User: How does this nanobody sit on the UPF0102 protein FHS30_002326 from Simiduia?

Target: MGAKRGDEAEALAEAYLCQQGLTVLTRNFRVRGGEIDLVMDHQGTTVFVEVRLRANRRFASPLESVTASKQQKLQHAAQHYLAQFTQRQHTPCRFDVIAFADLAQQPEWLQAAFN

Starting binder: QVQLVESGGGLVQAGGSLRLSCAASGRNARALDMGWFRQAPGKEREIVGAITPFGDKTYYADSVRGRVTISRDYAQNTVYLQMNSLKPEDTAVYYCAASKKPPSPLSVRPEDYDYWGQGTQVTVSS

Predicted starting complex, target first:
Amino acid sequence: MGAKRGDEAEALAEAYLCQQGLTVLTRNFRVRGGEIDLVMDHQGTTVFVEVRLRANRRFASPLESVTASKQQKLQHAAQHYLAQFTQRQHTPCRFDVIAFADLAQQPEWLQAAFN
Amino acid sequence: QVQLVESGGGLVQAGGSLRLSCAASGRNARALDMGWFRQAPGKEREIVGAITPFGDKTYYADSVRGRVTISRDYAQNTVYLQMNSLKPEDTAVYYCAASKKPPSPLSVRPEDYDYWGQGTQVTVSS
């Protein structure tokens, strides 16, 4: 998600999750070999968020749009995040997916979508 | 840098209807909570209503509850205030506002809003 619509999707995902009680820790965390759209706190849990915009509707579910290769890159980046932000190393973490079929509509929120 | 431009104000007879529009522009303006405020002569600026980016939550002041509806149009990046059954006491300058402050509940205080339009006059005559 690197275009103007990708930036908007991430901003809308952040706004949605904040209304659900999460707070932003880091935006667009990048390392060699991976990146995380949003890192958020949910009641002490570190939540690594992948934001998807499915304009083409190629996948039957939001989870299918996050390929095994992408999951591995997210997991790689999350390991780096925890190594860099050591205050989070001993707290729970999870991977969530926010998927928009249409930016005008509320996204689908898959909590703990993968490990 | 968010810019807000109100339109749709004017003179209307009591009992009539009016729709105000607020065109928003700027980086990520669509992701902001939006509010409508009004200020009558000699009075403080007061909330009329507010709406979340997806329209899933709204707030309406008691003085207008049941007579106004706030909505958003993603394609036009515009927020609307539909006002019905207008009364002379609804006469005021109406302002559109946007807040960078996430989150719930929607804020009703003017100081929580970061961006403001220039205002549009609504005058309700008998």

Reply: All structures and binding effects here are computed, not measured. Numbering runs sequentially along each chain, without an antibody scheme.

In CDR1, Arg27 forms a salt bridge with target Asp7, while Asn28 and Ala31 lie against the target helix around Ala11. In CDR2, Phe54 nestles among target Leu12, Tyr16, Phe100 and the Gln105 to Pro107 loop, and Thr52 meets target Gln19. Framework Tyr74 rests on target Leu103 and Ala104. In CDR3, Pro102 touches target Cys18, and Ser104 hydrogen bonds to the target's Gln19 backbone. This design is the first template.

User: What do the binder replacements Lys101Thr and Pro103Gly do?

Reply: Predicted affinity is higher, and this mutant becomes the template. Pro103 only grazes target Cys18, whereas Gly103 makes a backbone hydrogen bond to target Gln19, perhaps because glycine frees the loop. Position 101 has no stable contact in either design, but the two effects cannot be separated.

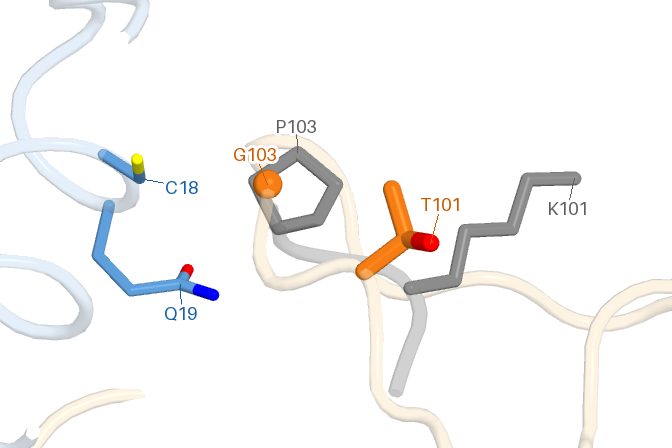
Pro103Gly and Lys101Thr near target Cys18 and Gln19, with old side chains gray, new ones orange and target residues blue. Each close-up shows one of several predicted models, with close polar atoms joined by dashes; the text counts only contacts that most of the models share.

User: What about Asp56Thr with Pro102Tyr?

Reply: Predicted binding is greatly reduced, so the template stays. Asp56 normally lies against target Gln106, and Pro102 against target Ala15 and Cys18. The mutant cannot be placed reliably. Tyrosine may crowd the helix, though either replacement could be responsible.

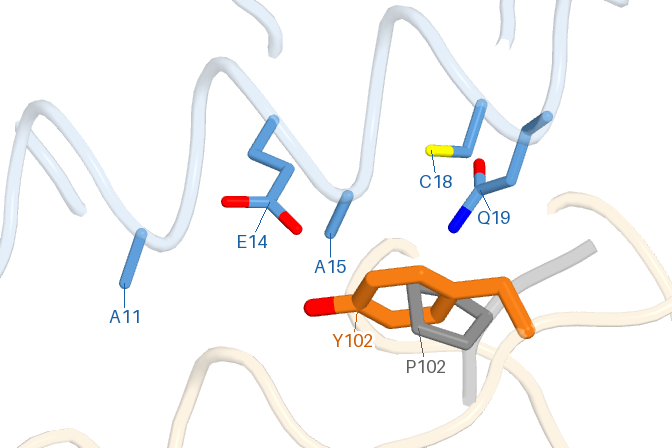
Pro102Tyr near target Ala11, Glu14, Ala15, Cys18 and Gln19.

User: And Pro53Trp alone?

Reply: It is predicted to be very harmful and is dropped. Pro53 just brushes target Ala15, and with tryptophan no convincing binding mode emerges. The indole probably lacks room, or CDR2 may depend on proline for its shape.

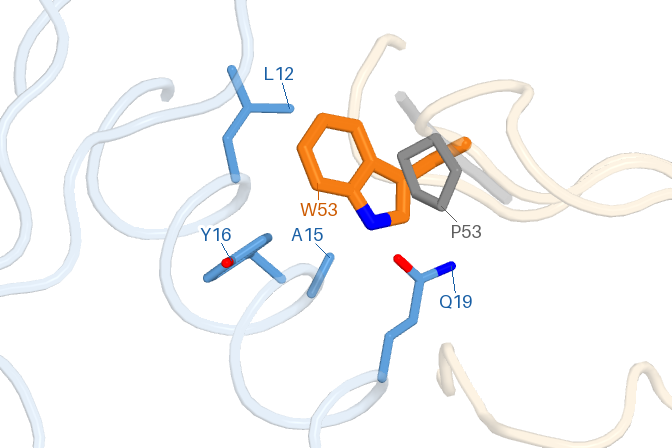
Pro53Trp beside target Leu12, Ala15, Tyr16 and Gln19.

User: How do Arg27Ile and Arg30Trp fare?

Reply: The modelled interaction gets much weaker, and both arginines stay. Binder Arg27 pairs with target Asp7, while Arg30 pairs with target Glu8 and touches Leu12. The mutant's position is uncertain, plausibly because hydrophobic side chains cannot replace salt bridges to this acidic patch.

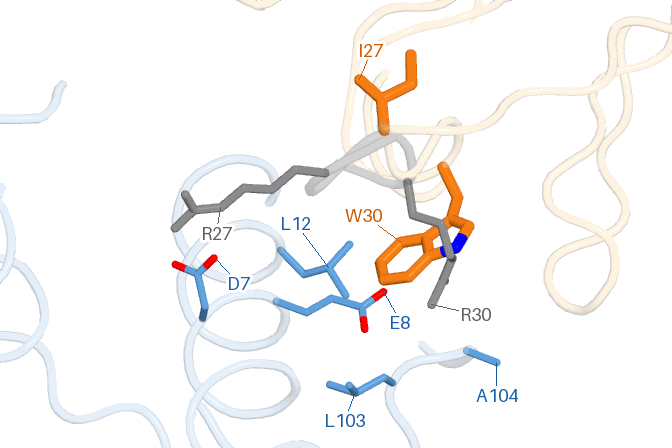
Arg30Trp and Arg27Ile, overlaid on the template's pose, near target Asp7, Glu8 and Leu12.

User: What happens with Asp56Leu?

Reply: Predicted affinity is lower, so Asp56 remains. Leucine keeps the contact with target Gln106 and adds target Tyr16, but binder Asp33 loses its hydrogen bond to target Gln19. A polar side chain may suit the neighbouring glutamine better than extra hydrophobic packing does.

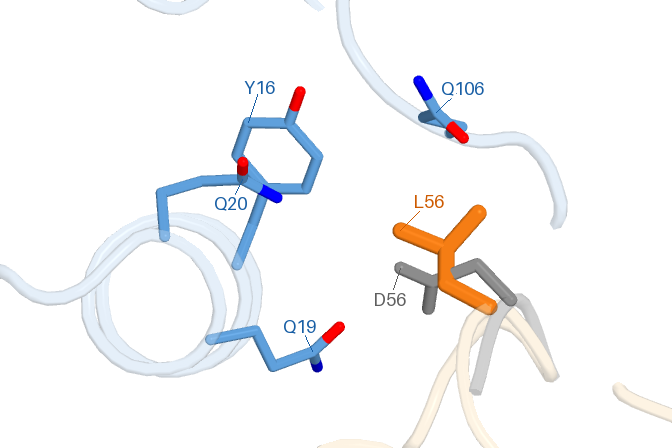
Asp56Leu among target Tyr16, Gln19, Gln20 and Gln106.

User: And Phe54Trp?

Reply: This replacement is predicted to boost binding and enters the template. Tryptophan keeps all of phenylalanine's partners, reaches target Ala104, and hydrogen bonds to the target backbone at Leu103 and Gln105. Its larger ring probably fills the pocket better, and it offers an NH that phenylalanine lacks. Binder Asp56 also gains a hydrogen bond to target Gln106, although binder Asp33 and Thr52 lose their interactions with target Gln19.

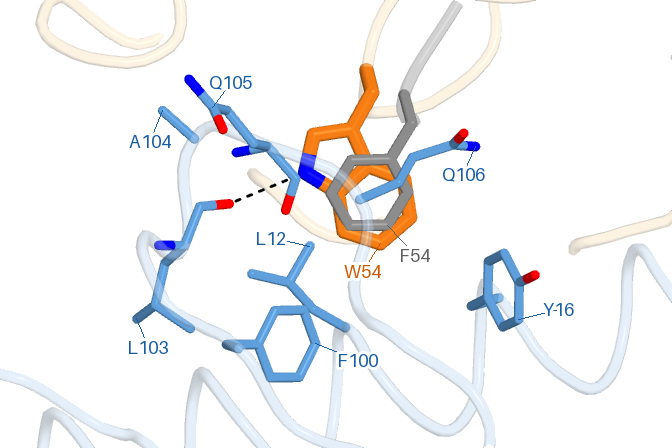
Phe54Trp among target Leu12, Tyr16, Phe100 and Leu103 to Gln106.

User: What comes of Asn28His, Pro102Lys, Ser104Lys and Val108Ile together?

Reply: Predicted binding is improved, and all four carry forward. His28 keeps asparagine's contact with target Ala11 and also reaches target Asp7, packing and hydrogen bonding there. Neither lysine holds on to the target, so Pro102's packing and Ser104's light touch disappear, while position 108 stays out of contact. Histidine is a plausible source of the gain, but no mutant isolates it. The combination also brings binder Lys100 near the target's own Arg27, a potentially repulsive pairing.

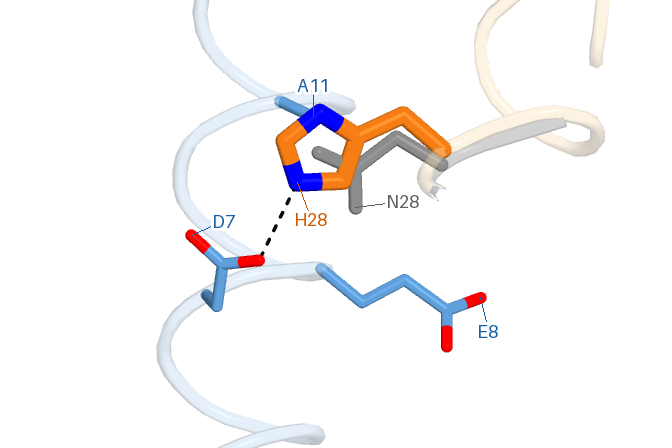
Asn28His beside target Asp7, Glu8 and Ala11.

User: How about Pro53Lys, Asp56Phe, Lys57Ala and Thr101Pro?

Reply: Predicted affinity is far lower, and the template stands. In it, Pro53 skims the helix, Asp56 bonds to target Gln106, Lys57 has no lasting partner, and Thr101 now rests on target Cys18 and Gln19. The mutant has no dependable placement. Lost hydrogen bonding and altered loop shapes could both contribute.

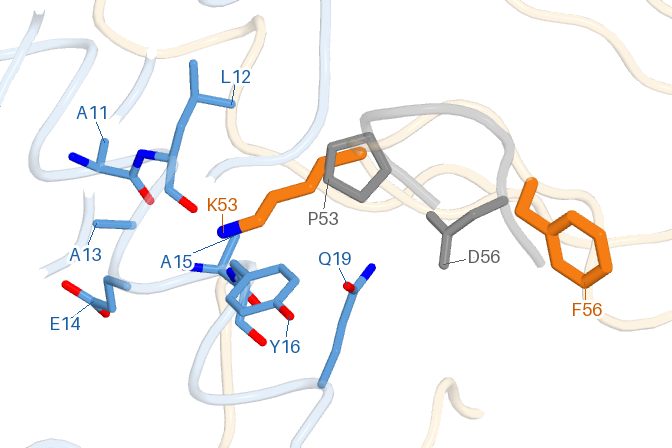
Asp56Phe and Pro53Lys, overlaid on the template's pose, near target Ala11 to Tyr16 and Gln19.

User: What if Trp54Phe and Gly103Pro restore two starting residues?

Reply: The modelled interaction gets weaker, so neither is kept. Phenylalanine gives up target Ala104 and the backbone hydrogen bonds, while binder Tyr74 loses its bond to target Glu8 and its contact with target Leu103. Where Gly103 grazes target Cys18, proline settles against target Gly21 and Thr23, apparently without making up the difference.

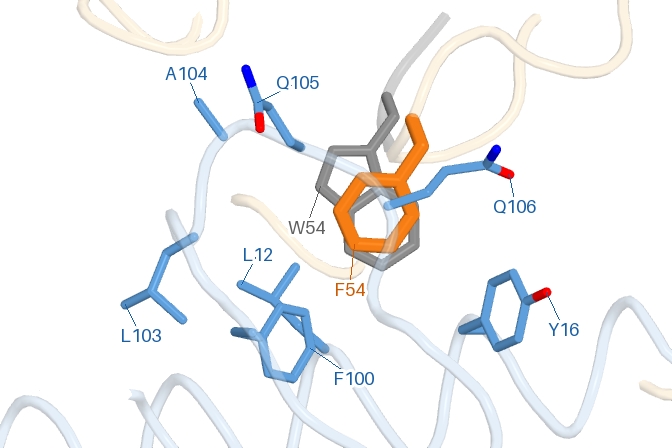
Trp54Phe among target Leu12, Tyr16, Phe100 and Leu103 to Gln106.

User: What do Ser99Gly and Ser107Gly do?

Reply: Predicted binding is essentially unchanged, and the template keeps its serines. Neither CDR3 position engages the target before or after, which may be why their hydroxyls seem dispensable.

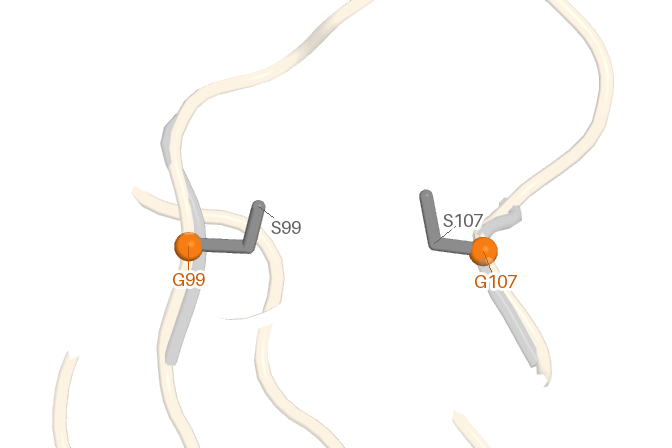
Ser99Gly and Ser107Gly, with no target residue close enough to draw.

User: And Ala31Ser with Thr101Leu?

Reply: The pair is predicted to diminish binding and is set aside. Serine touches target Ala11 and Leu12 as alanine does, but brings a hydroxyl to a nonpolar patch. Leucine loses threonine's hold on target Cys18 and Gln19, although binder Lys102 and Lys104 move in to meet them. Either replacement may carry the cost.

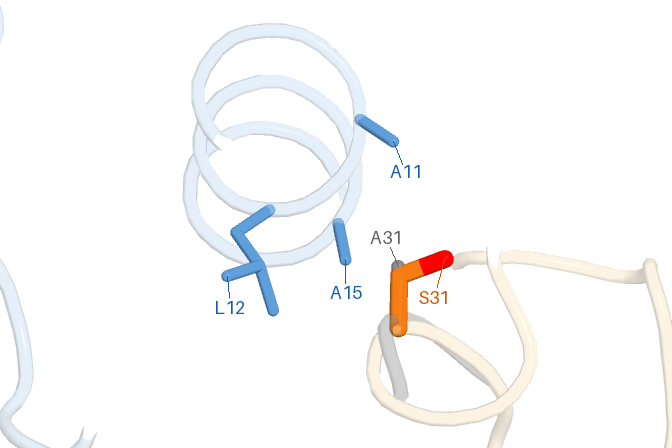
Ala31Ser beside target Ala11, Leu12 and Ala15.

User: What about Trp54Phe, Thr101Arg, Lys102Pro and Pro110Glu?

Reply: Predicted binding is sharply reduced, leaving the template as it is. Phe54 lacks tryptophan's hydrogen bonds and its contacts with target Tyr16 and Ala104. Arg101 leaves target Cys18 and Gln19, though Pro102 picks up the cysteine, and position 110 remains unengaged. Binder His28 and Tyr74 also lose their bonds to target Asp7 and Glu8, suggesting that the interface loosens widely.

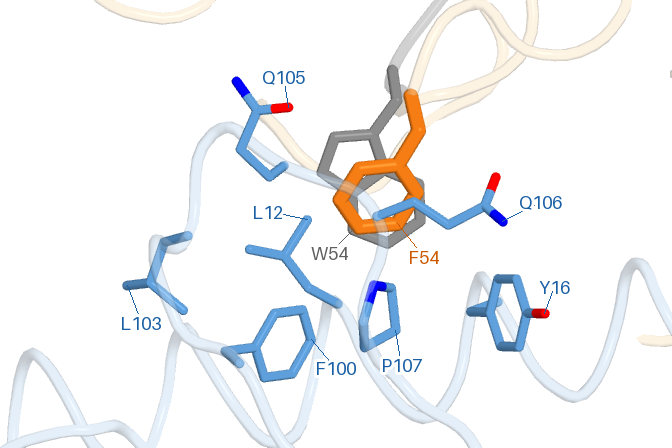
Trp54Phe among target Leu12, Tyr16, Phe100 and Gln105 to Pro107.

User: How does Lys57Leu with Thr101Leu compare?

Reply: Predicted affinity is lower, and neither is adopted. Position 57 has no stable contact either way, while Leu101 again lets go of target Cys18 and Gln19. Binder Lys102 gains packing against target Glu14, Ala15 and Cys18, seemingly too little to compensate. Both Leu101 mutants hint that threonine fits better, though neither tests this alone.

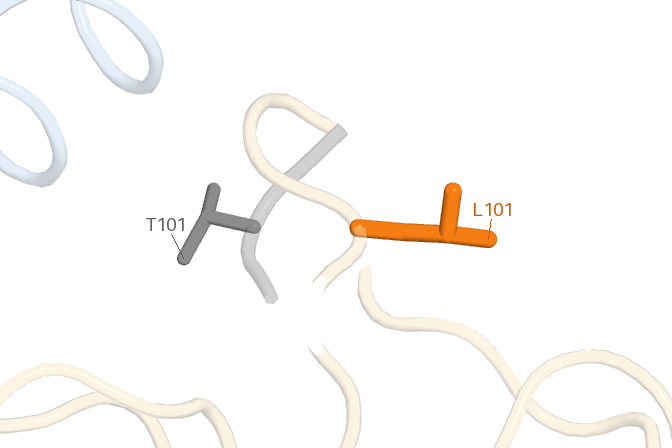
Thr101Leu, with the template overlaid on the mutant's pose and no target residue close enough to draw.

User: And Ala31Ile with Trp54Glu?

Reply: Together they are predicted to be very harmful and are discarded. No trustworthy complex emerges. Glutamate would put a charge into Trp54's largely hydrophobic pocket, and isoleucine may be too bulky where Ala31 meets target Ala11 and Leu12.

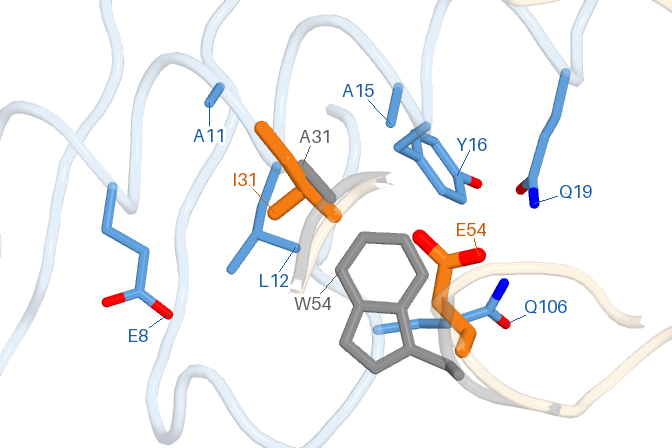
Trp54Glu and Ala31Ile, overlaid on the template's pose, near target Ala11, Leu12, Tyr16 and Gln106.

User: What follows from His28Leu, Arg30Asn, Thr52His and Trp54His?

Reply: The modelled interaction gets far weaker, so the template holds. The replacements affect His28's bond to target Asp7, Arg30's now faint contact with target Glu8 and Leu12, Thr52's packing against target Gln19, and Trp54's pocket. Histidine may underfill that pocket, but the mutant's placement is too uncertain to assign a cause.

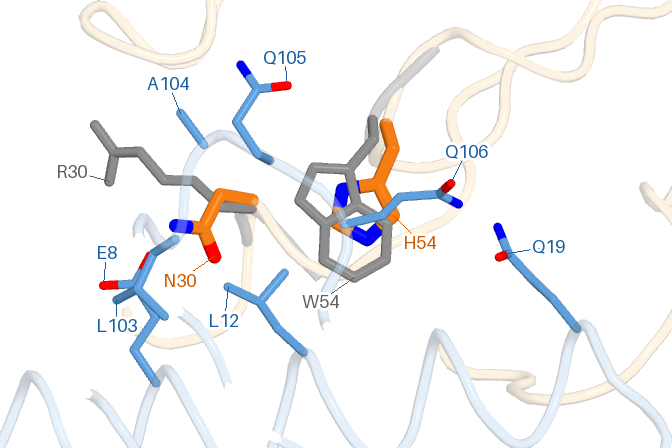
Trp54His and Arg30Asn, overlaid on the template's pose, near target Glu8, Leu12 and Leu103 to Gln106.

User: What does Ser99Gly do by itself?

Reply: It is predicted to be harmless, with no clear gain, so Ser99 stays. Neither residue has a steady partner on the target, matching the earlier double glycine mutant.

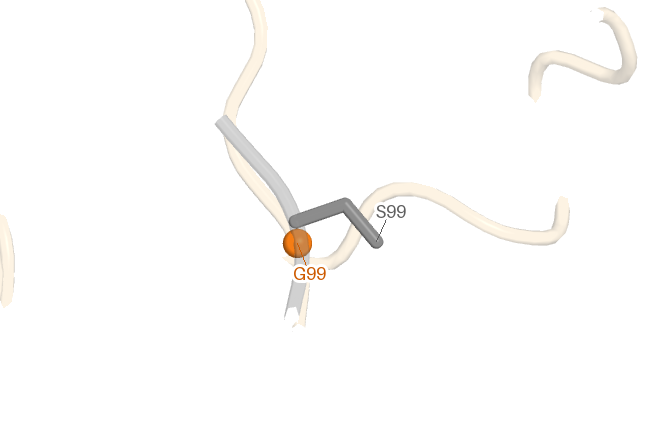
Ser99Gly, with no target residue near enough to show.

User: And Thr101Gly?

Reply: Predicted binding is reduced, and Thr101 is retained. Threonine lies against target Cys18 and Gln19, whereas glycine merely brushes the cysteine. This single replacement suggests that threonine's packing or backbone restraint matters, outweighing any relief as binder Lys100 moves away from target Arg27.

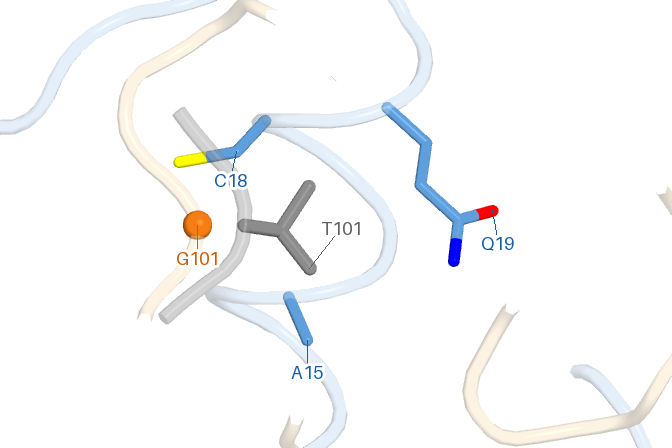
Thr101Gly beside target Ala15, Cys18 and Gln19.

User: How about Asp56Leu with Gly103Thr?

Reply: Predicted affinity is much lower, and neither carries forward. Leucine trades aspartate's hydrogen bond and packing with target Gln106 for contact with target Tyr16, and Thr103 loses glycine's slight touch on target Cys18. Binder Lys102 reaches that cysteine, but binder Trp54 loses its bond to the target's Gln105 backbone. Asp56 may help hold CDR2 against this loop.

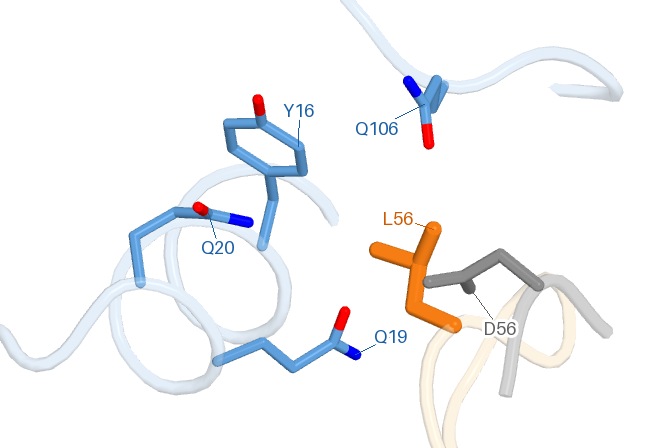
Asp56Leu near target Tyr16, Gln19, Gln20 and Gln106.

User: Which design comes out best overall?

Reply: The template carrying Asn28His, Phe54Trp, Lys101Thr, Pro102Lys, Pro103Gly, Ser104Lys and Val108Ile does. Its predicted binding is greatly improved over the start, and its interface is modelled with confidence.

Final binder: QVQLVESGGGLVQAGGSLRLSCAASGRHARALDMGWFRQAPGKEREIVGAITPWGDKTYYADSVRGRVTISRDYAQNTVYLQMNSLKPEDTAVYYCAASKTKGKPLSIRPEDYDYWGQGTQVTVSS

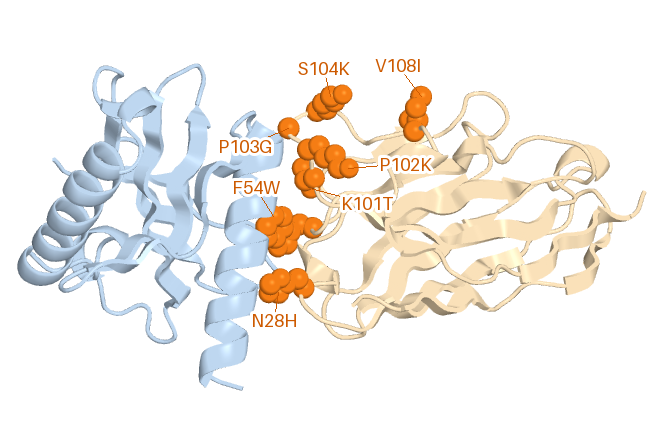
The whole final complex, with the target pale blue, the binder pale orange and side chains that differ from the start as orange spheres.

User: What does this target want from a binder?

Reply: The predictions favor tryptophan at binder position 54, filling the pocket by target Leu12, Tyr16 and Phe100 while hydrogen bonding to the adjacent loop's backbone. Single replacements also support polar Asp56 facing target Gln106, compact Pro53 beside the helix, and Thr101 against target Cys18 and Gln19.

With less certainty, since they change only in combinations, the predictions favor binder Arg27, His28 and Arg30 near acidic target Asp7 and Glu8, a small nonpolar residue at binder position 31, and glycine at 103. Binder Thr52 and Tyr74 complete the interface, while the serines at 99 and 107 tolerate glycine.

They argue against bulk at binder position 53, a smaller or charged residue at 54, leucine at 56, a longer or absent side chain at 101, and making both CDR1 arginines hydrophobic.